Nanobody designs against a HicB-family antitoxin, one round of mutations at a time

The target is a bacterial type II toxin-antitoxin system HicB family antitoxin, possibly one domain of a longer protein. Antitoxins of this kind neutralize a partner toxin. The binder is a nanobody, a single antibody domain that reaches its target mainly through three loops, CDR1, CDR2 and CDR3. Residues are numbered sequentially along each chain shown, not by an antibody scheme.

Target sequence: MEHTNLHRYSRHVYFDEEDGGFVALCTEFPHLSAFGATREAALDELEVVLGGAVEVFREEGWPLPEPATAPEPEALPSGKFQVRLPRSLHGQLTARAKQEGVSQNTLVIALVAAGLAGHPTHPAESGVVSTGR

Starting binder sequence: QVQLVETGGGSVQAGDSLTLSCAASERLRFLNFMGWYRQVPGKEREPVAALNIVRGRTNYADSVEGRFTISRDNAKNTMYLRMSSLKPEDTAVYYCAAESMFPPGGGYTYWGQGTQVTVSS

In silico complex, binder last:
């Protein structure tokens, strides 16, 4: 009788040219996806796997994701945030910035940019066979 | 949390056919991928065939394309590998693998214990 209010979770549907059909995703459960020949079929399948995911979370005692809010279309994040680093990592950052003659801020930007560029869109088939992968 | 059980391995002659089965403890619709790997002693485990459960796409290693066919039976939660025109080079331990959609299994690969296939010339 406990109800999880699934309508608050996002649904995104788009056409996938490679597979010739529709993909449905839920932002709050980023590892779920569903596929169908029509938008409706993809969304119907997403509802099934989303219901399954919520049931597994409940059985395992994991907290359910908070529903996402739509980002404001005209606003980007401020570019400012705070992070808490392990002491050893902070020390490495400080030493390297000094060695390279740049501010810590400049070095962090460079490292994050490099890290984001090196984060490939790895197929979810990691660990399974894929010709040409 | 996902258990995989391979069956169907055995010894056959070159040119014969053999079908492997992988029964999953989870409904297939809750898996992202299932696939087959094989390993020859002293070598790294290599991919053989994969099934993208969500998209229905199949992929094969070049060495087996045209000879092996991956399929599934959703009602039985089972994936199959039909191997035809077997060669001595196909001799290996064959492993079933799967990726679950759900944490902690999201992005995690589960493995079966393997089944031996031996192809005599």
């Amino acid at each position: 009788m406990e109800h999880t209010n699934l309508h608050r979770y996002s649904r995104h549907v788009y056409f996938d040219e490679e597979d010739g059909g529709f993909v449905a995703l839920c932002t709050e459960f980023p590892h779920l996806s569903a596929f169908g020949a029509t938008r409706e079929a993809a969304l119907d399948e997403l509802e099934v796997v989303l219901g399954g995911a919520v049931e597994v979370f409940r059985e395992e005692g994991w907290p359910l994701p908070e529903p996402a809010t739509a980002p404001e279309p005209e606003a980007l994040p401020s570019g400012k945030f705070q992070v808490r680093l392990p002491r050893s990592l902070h020390g490495q950052l400080t030493a390297r910035a000094k060695q390279e003659g740049v501010s810590q801020n400049t070095l962090v930007i460079a490292l994050v940019a490099a890290g984001l560029a090196g984060h490939p869109t790895h197929p979810a088939e990691s660990g399974v066979v894929s010709t040409g992968r | 949390q996902v258990q995989l059980v391979e069956t169907g391995g055995g010894s056959v002659q070159a040119g014969d056919s053999l079908t492997l089965s992988c029964a999953a403890s989870e409904r297939l619709r809750f898996l992202n991928f299932m696939g087959w790997y094989r390993q020859v002693p002293g070598k790294e485990r290599e991919p053989v065939a994969a099934l993208n459960i969500v998209r229905g796409r199949t992929n094969y290693a070049d060495s087996v394309e045209g000879r092996f066919t991956i399929s599934r039976d959703n009602a039985k939660n089972t994936m199959y590998l039909r191997m035809s025109s077997l060669k001595p080079e196909d001799t290996a331990v064959y492993y079933c693998a799967a990726e679950s959609m759900f944490p902690p299994g999201g992005g995690y690969t589960y493995w079966g214990q393997g089944t031996q296939v031996t192809v005599s010339s």

The site on the target combines two kinds of surface. One is greasy, built from Leu32, Val48, Val49, Ala53, Val56, Phe57 and Trp62. The other is acidic, with Asp16, Glu18, Asp19, Glu45 and Glu60. In the starting model, the binder's CDR3 lies on the greasy part through Met101, Phe102, Pro103 and Pro104, while Arg29 in CDR1 and Arg55 and Arg57 in CDR2 pair with the acids. Everything here about structure and binding is inferred by computation; none of it was observed in an experiment.

Each design below changes the current lead, which at first is the starting binder.

1. Problem: The first design is R29N + F102Q + T109Y. In the current lead, Arg29 (CDR1) forms a salt bridge with the target's Glu45 and rests on Val48. Phe102 (CDR3) sits against Leu32, Gly52, Ala53 and Val56, and Thr109 (CDR3) just grazes Gly127. Should this variant be expected to bind the target worse than the current lead? Solution: Yes, much worse, by prediction, so the lead stays. The model no longer places these residues reliably. A likely reason is that Asn29 has no charge to offer Glu45 and Gln102 is polar where the surface is greasy, though the three mutations can't be separated.

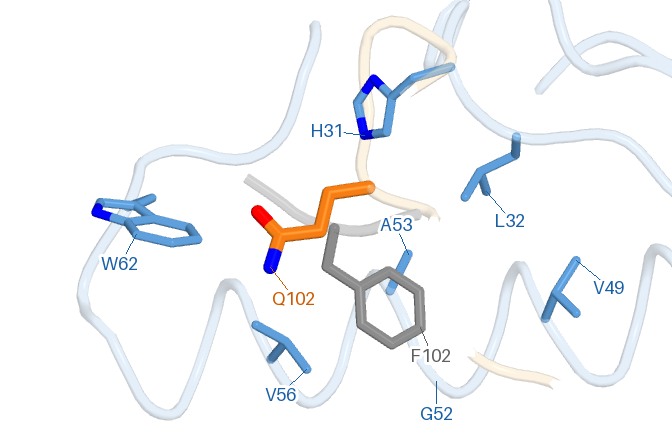
Close-up of F102Q near target residues Leu32, Gly52, Ala53 and Val56, with the old side chain gray, the new one orange and the target's residues blue. The close-ups each come from a single predicted structure, whose polar contacts are dashed; some don't hold up in repeat predictions, and the text doesn't count them.

2. Problem: The next design is the single mutation R55N. Arg55, in CDR2, forms salt bridges with the target's Asp16 and Asp19 and also lies against Phe35. In which direction should predicted binding move? Solution: Downward; binding is predicted to deteriorate, and the lead is kept. No dependable placement emerges for Asn55. Asparagine is shorter and uncharged, so it probably cannot replace arginine between two acids.

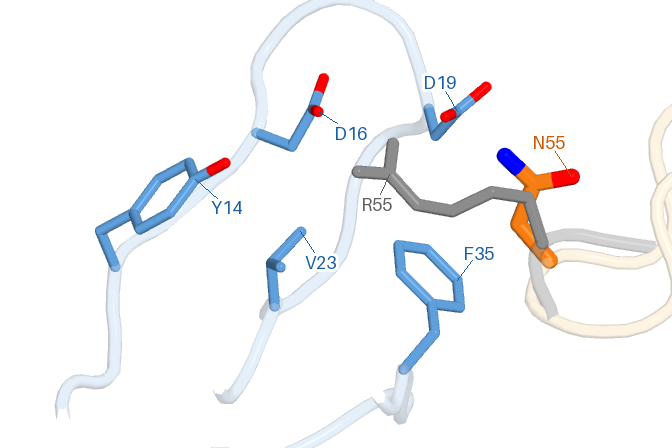
Close-up of R55N beside target residues Asp16, Asp19 and Phe35.

3. Problem: This design is R55G + M101F. Arg55 has the acidic contacts just described, and Met101 (CDR3) nestles against the target's Leu32 and Val49. Would one anticipate a drop in predicted binding from the current lead? Solution: Yes, much weaker binding is predicted, and the lead is unchanged. The modelled interface is too uncertain to read new contacts from. Glycine has no side chain to reach the acids, which probably contributes, but the share due to Phe101 is unknown.

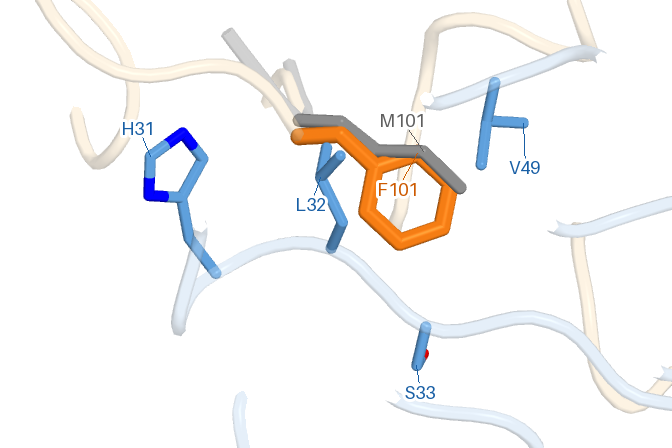
Close-up of M101F with target residues Leu32 and Val49.

4. Problem: R55M is tried alone. It replaces the same CDR2 arginine, partner of Asp16 and Asp19, with a long but uncharged side chain. Does it help or hurt? Solution: It hurts, according to the prediction, and the lead remains. Met55 has no trustworthy position in the model. Since methionine is long and flexible, the loss suggests that reach without positive charge is not enough here.

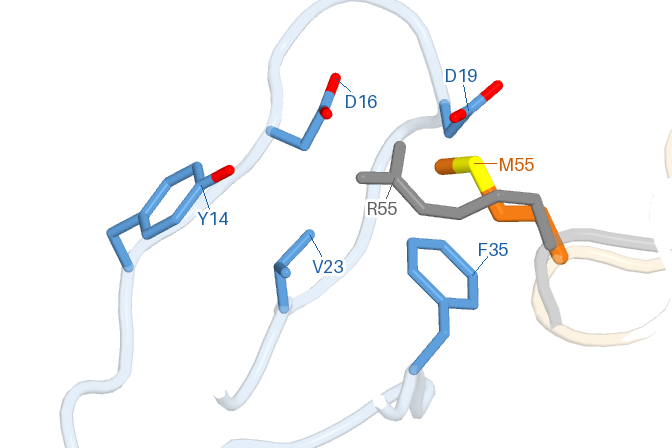
Close-up of R55M with target residues Asp16, Asp19 and Phe35.

5. Problem: The design is G35S + F102I. Gly35, in CDR1, has no steady contact with the target. Phe102 still covers Leu32, Gly52, Ala53 and Val56. Relative to the current lead, should predicted binding rise or fall? Solution: Rise, most likely; the design is predicted to be better and becomes the current lead. The binder shifts, and Ile102 now lies against Ala53, Val56 and Phe57, while Ser35 still makes no steady contact. Isoleucine is smaller than phenylalanine but still greasy, which may suit this patch, though the two mutations were never tested apart.

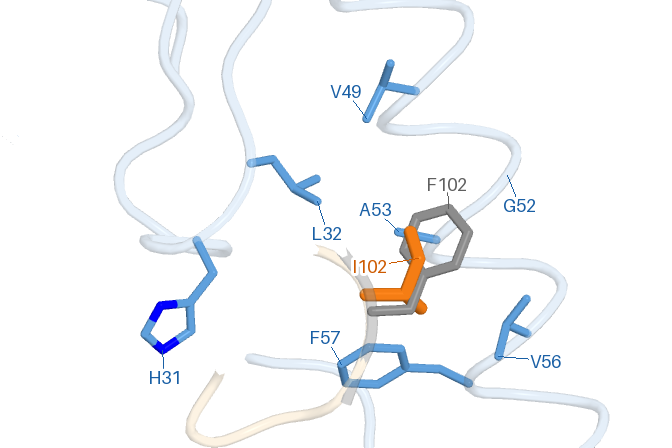
Close-up of F102I with target residues Ala53, Val56 and Phe57.

6. Problem: This design is F33Y + M101R. In the current lead, Phe33 (CDR1) has no steady contact, and Met101 still covers the target's Leu32 and Val49. Is the result expected to be a weaker binder? Solution: Yes, a much weaker one by prediction, so the lead holds. The model gives no clear view of either new residue. A charged arginine facing Leu32 and Val49 is a plausible cause, but Tyr33 came with it.

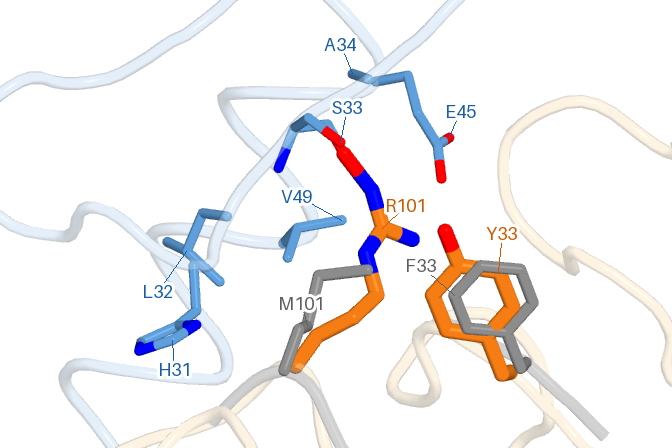
Close-up of M101R and F33Y, with target residues Leu32 and Val49 among those drawn.

7. Problem: Now N32Q + V54F + G105Q. Asn32 (CDR1) lightly touches the target's His31 and Ser33, Val54 (CDR2) rests on Ala34, and Gly105 (CDR3) brushes His31. Should the variant be expected to bind worse than the current lead? Solution: Yes, far worse, the prediction says, and the lead stays. The new side chains cannot be placed with confidence. All three are larger than those they replace, so crowding is possible, but the blame can't be divided.

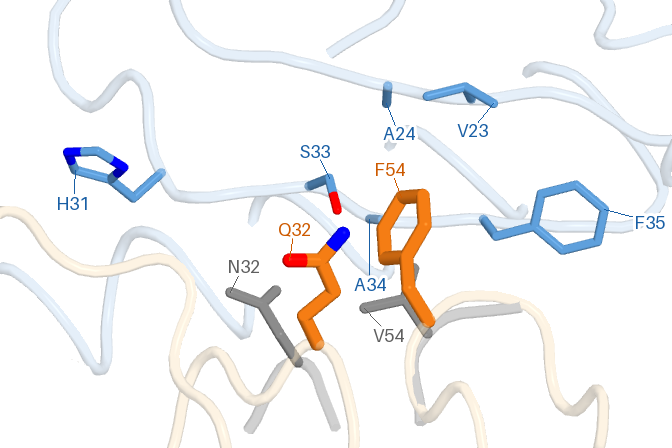
Close-up of V54F and N32Q with target residues His31, Ser33 and Ala34.

8. Problem: The design is R57N + P104Y. Arg57 (CDR2) forms salt bridges with the target's Glu18 and Asp19, and Pro104 (CDR3) sits on Phe57 and Trp62. Which way should predicted binding go? Solution: Downward, and by a wide margin, in the prediction; the lead is retained. The modelled contacts are not reliable enough to describe. Asn57 gives up the positive charge that faced two acids, a probable part of the loss, with Tyr104's effect unresolved.

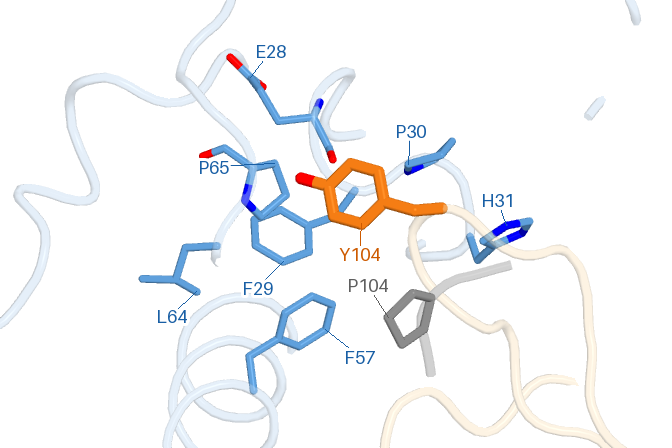
Close-up of P104Y with target residues His31 and Phe57.

9. Problem: Two neighboring glycines in CDR3 change in G105I + G106S. Gly105 only skims the target's His31, while Gly106 makes a hydrogen bond to His31 through its own backbone. Would one anticipate a loss of predicted binding? Solution: Yes, weaker binding is predicted, and the lead does not change. The pose moves, Ile105 merely grazes Trp62, and Ser106 has no steady contact. The lost hydrogen bond to His31 may explain part of the drop.

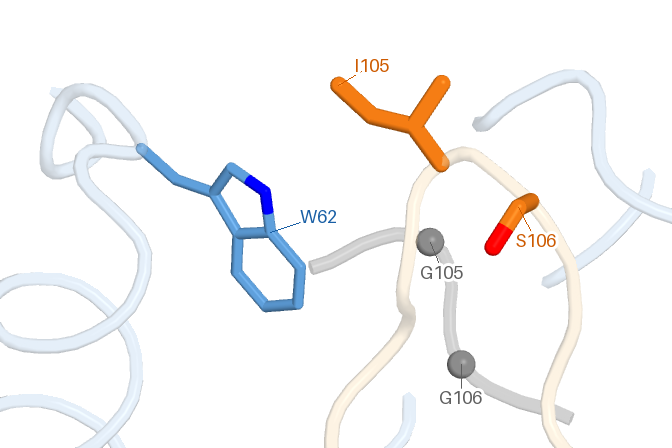
Close-up of G106S and G105I near target residue Trp62.

10. Problem: I102Y + G105Y puts two tyrosines into CDR3. Ile102 lies against the target's Ala53, Val56 and Phe57, and Gly105 barely reaches His31. Help or hurt? Solution: Hurt, by prediction, so the lead is kept. The pose shifts, yet Tyr102 covers Leu32, Gly52, Ala53 and Val56, Tyr105 still only grazes His31, and the binder's Phe30 gains contact with Val48. These contacts look no poorer than before and do not explain the result.

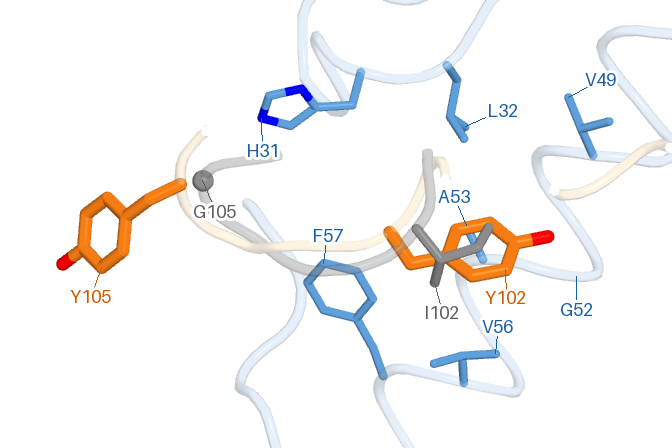
Close-up of I102Y and G105Y with target residues His31, Ala53, Val56 and Phe57.

11. Problem: The design is R27Y + G105R. Arg27 (CDR1) has no steady contact with the target, and Gly105 lightly touches His31. Should these mutations be expected to raise or lower binding? Solution: Lower it, most likely, by prediction, and the lead stands. Arg105 does gain a salt bridge with the target's Glu60, while Tyr27 gains nothing. But the pose shifts, and Arg29 loses Glu45 and Val48, as does Gly106 its backbone hydrogen bond to His31. The new charge pair probably fails to repay what is lost elsewhere.

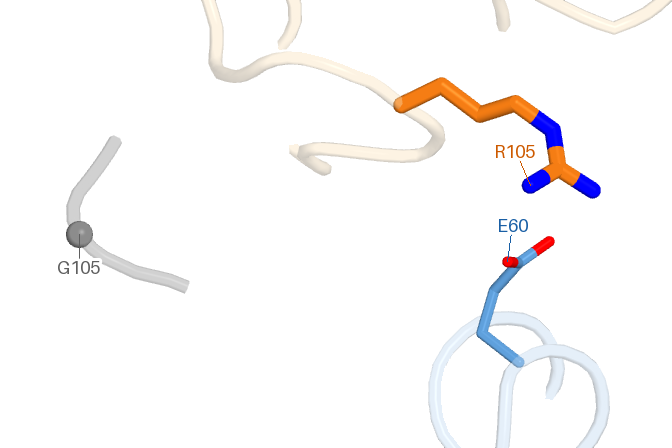
Close-up of G105R with target residue Glu60.

12. Problem: This design is F33L + P103R + Y108I. Phe33 (CDR1) and Tyr108 (CDR3) have no steady contact, and Pro103 (CDR3) rests on the target's Trp62. Is the binder expected to be weakened? Solution: Not weakened; it is predicted to be much stronger, and it becomes the current lead. In a shifted pose, Arg103 forms salt bridges with Glu59 and Glu60 and lies against Val56. Leu33 grazes Gln99 and Glu100, and Ile108 touches nothing steadily. Phe30 gains Val48, Ile102 gains Gly52 and Pro104 gains His31, although Gly106's hydrogen bond to His31 goes. Arg103's positive charge beside two glutamates is a likely contributor, but three mutations arrived together.

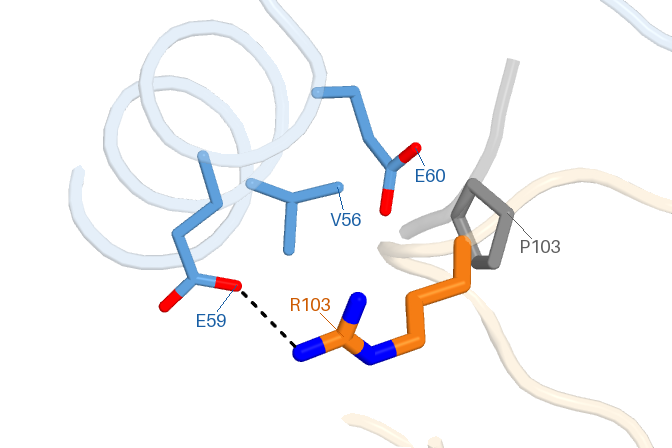
Close-up of P103R with target residues Val56, Glu59 and Glu60.

13. Problem: Next is R29F + R57K. Arg29 bridges to the target's Glu45 and covers Val48. Arg57 bridges to Asp19, hydrogen-bonds to the backbone of Glu18 and touches Gly101. Should this variant be expected to bind worse than the current lead? Solution: Yes, far worse, as modelled, so the lead remains. Neither new side chain settles into a believable position. Phe29 cannot pair with Glu45, a plausible source of loss; Lys57 keeps its charge, and its own effect is hidden.

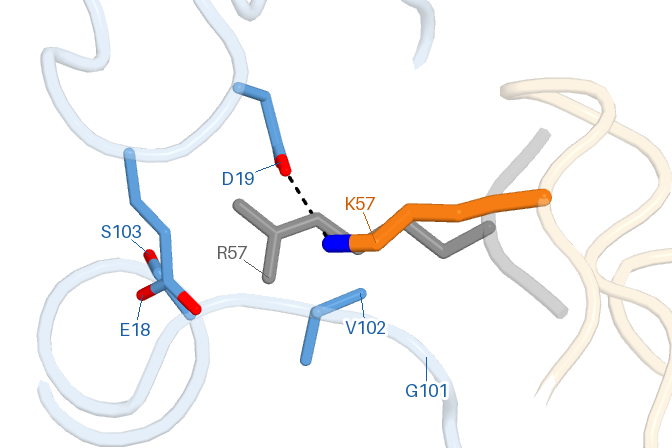
Close-up of R57K with target residues Glu18, Asp19 and Gly101.

14. Problem: R103P changes one CDR3 residue, returning it to the starting proline. Arg103 has salt bridges with the target's Glu59 and Glu60 and lies against Val56. What is the predicted direction of change? Solution: Sharply downward, in prediction; the lead keeps Arg103. Pro103 rests only on Phe57, Met101 loses Val49 and Pro104 loses His31. With nothing else mutated, the loss belongs to this position, probably because proline cannot answer the two acids.

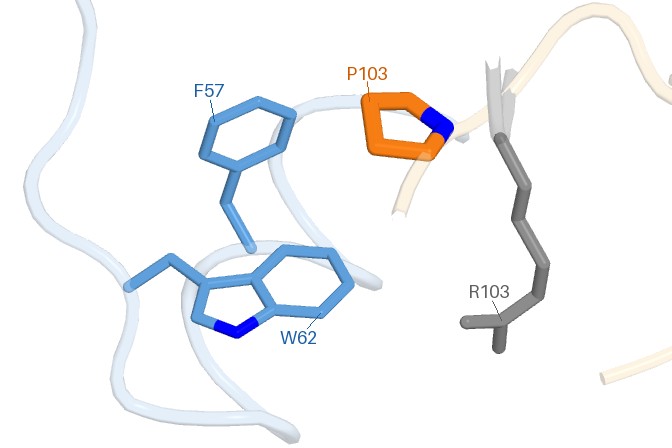
Close-up of R103P with target residues Phe57 and Trp62.

15. Problem: The design is R103K + P104F. Arg103 has the contacts just given, and Pro104 sits against the target's His31 and Trp62. Would one anticipate poorer predicted binding? Solution: Yes, much weaker binding is predicted, and the lead is untouched. The computed pose is too unsure to list contacts. Lysine keeps the positive charge, so charge loss is not the explanation; the bulkier Phe104 may matter, but the pair can't be untangled.

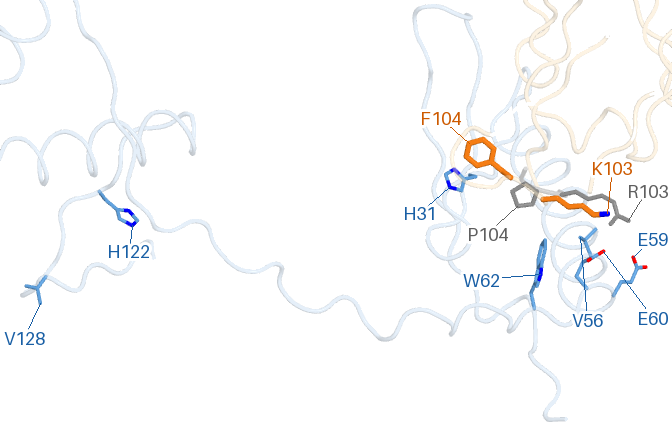
Close-up of P104F and R103K with target residues His31, Glu59, Glu60 and Trp62.

16. Problem: L33F + R57P + R103L alters all three CDRs. Leu33 skims the target's Gln99 and Glu100, Arg57 engages Glu18, Asp19 and Gly101, and Arg103 engages Val56, Glu59 and Glu60. Does this help or hurt? Solution: It hurts badly, the prediction indicates, and the lead stays. No firm contacts can be assigned to the replacements. Two positive charges facing acids disappear at once, a likely reason, though not one that ranks the three mutations.

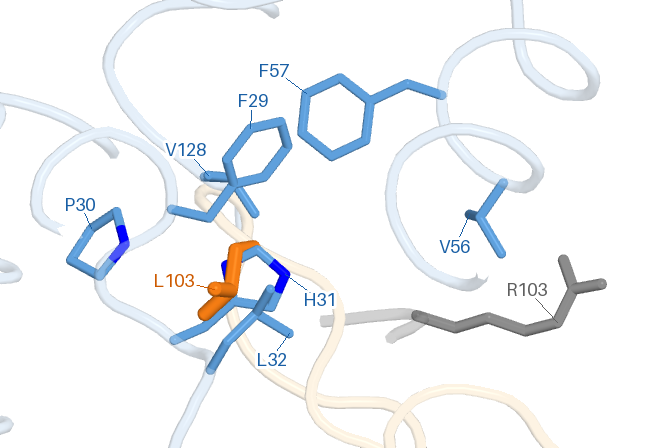
Close-up of R103L with target residues Val56 and Phe57.

17. Problem: In V54S + I102M, Val54 (CDR2) covers the target's Ala34, and Ile102 (CDR3) covers Gly52, Ala53 and Val56. Should predicted binding rise or fall? Solution: Fall, most likely, and by a lot, in the prediction; the lead is unchanged. The model loses its certainty about both residues. Serine is smaller and more polar than valine, which may cost contact with Ala34, but Met102 could be equally responsible.

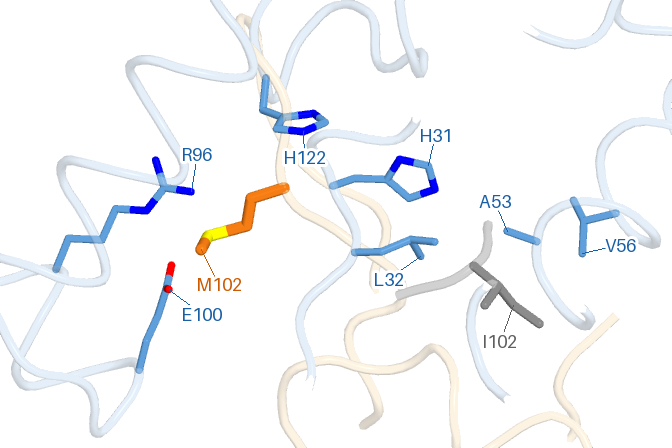
Close-up of I102M with target residues Leu32, Ala53 and Val56.

18. Problem: M101L is a single mutation in CDR3, at the residue that lies on the target's Leu32 and Val49. Is it expected to make a weaker binder? Solution: Not weaker; stronger, by prediction, and it becomes the current lead. Leu101 keeps both contacts. Next to it, Ile102 gains contact with Val49 and a hydrogen bond from its backbone to His31. Leucine is as greasy as the site seems to want, and the benefit may come partly through its neighbor.

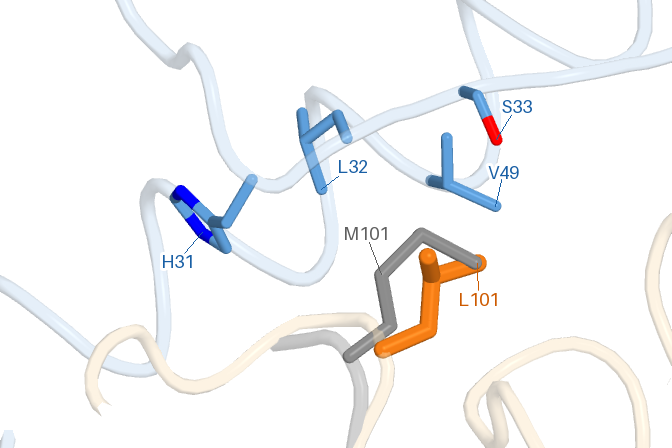
Close-up of M101L with target residues Leu32 and Val49.

That last design is the overall best, predicted to bind far better than the start. It carries F33L, G35S, M101L, F102I, P103R and Y108I.

Final binder sequence: QVQLVETGGGSVQAGDSLTLSCAASERLRFLNLMSWYRQVPGKEREPVAALNIVRGRTNYADSVEGRFTISRDNAKNTMYLRMSSLKPEDTAVYYCAAESLIRPGGGITYWGQGTQVTVSS

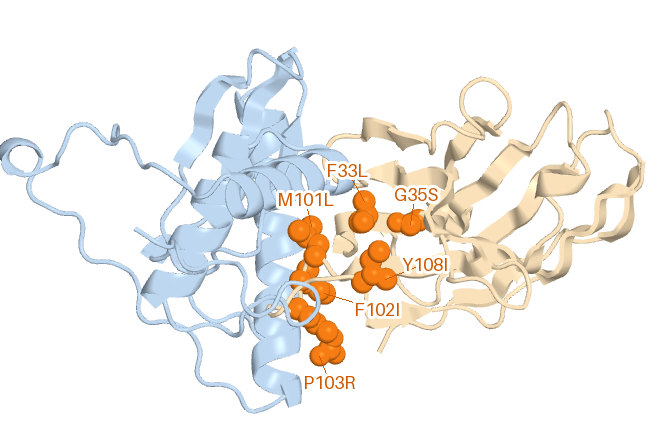
The whole final complex, target pale blue and binder pale orange, with side chains that differ from the start shown as orange spheres.

What does this target want from a binder? The predictions favor positive charge against its acids and compact, greasy side chains against its hydrophobic patch. The clearest charged position is 55, where arginine faces Asp16 and Asp19: asparagine and methionine each fail alone in the predictions, and glycine fails in company. At 103, arginine beside Glu59 and Glu60 is clearly preferred to proline; lysine and leucine also lose there, but only alongside other mutations. Arginine at 29, facing Glu45, and at 57, facing Glu18 and Asp19, looks worth keeping, though their replacements were always tested in combination.

On the greasy side, leucine at 101 is favored over methionine against Leu32 and Val49, while phenylalanine and arginine appear only in losing combinations. Isoleucine at 102 suits Gly52, Ala53 and Val56 in the best model, but its advantage over phenylalanine is tied to G35S. Valine at 54 and proline at 104 are sensible to hold, since every design that changes them loses in the predictions, again never by themselves. The same caution covers the glycines at 105 and 106: even a new salt bridge from position 105 came with losses elsewhere. The predictions therefore advise against removing the arginines that meet acids, putting charge at 101, or judging a mutation by its new contact alone.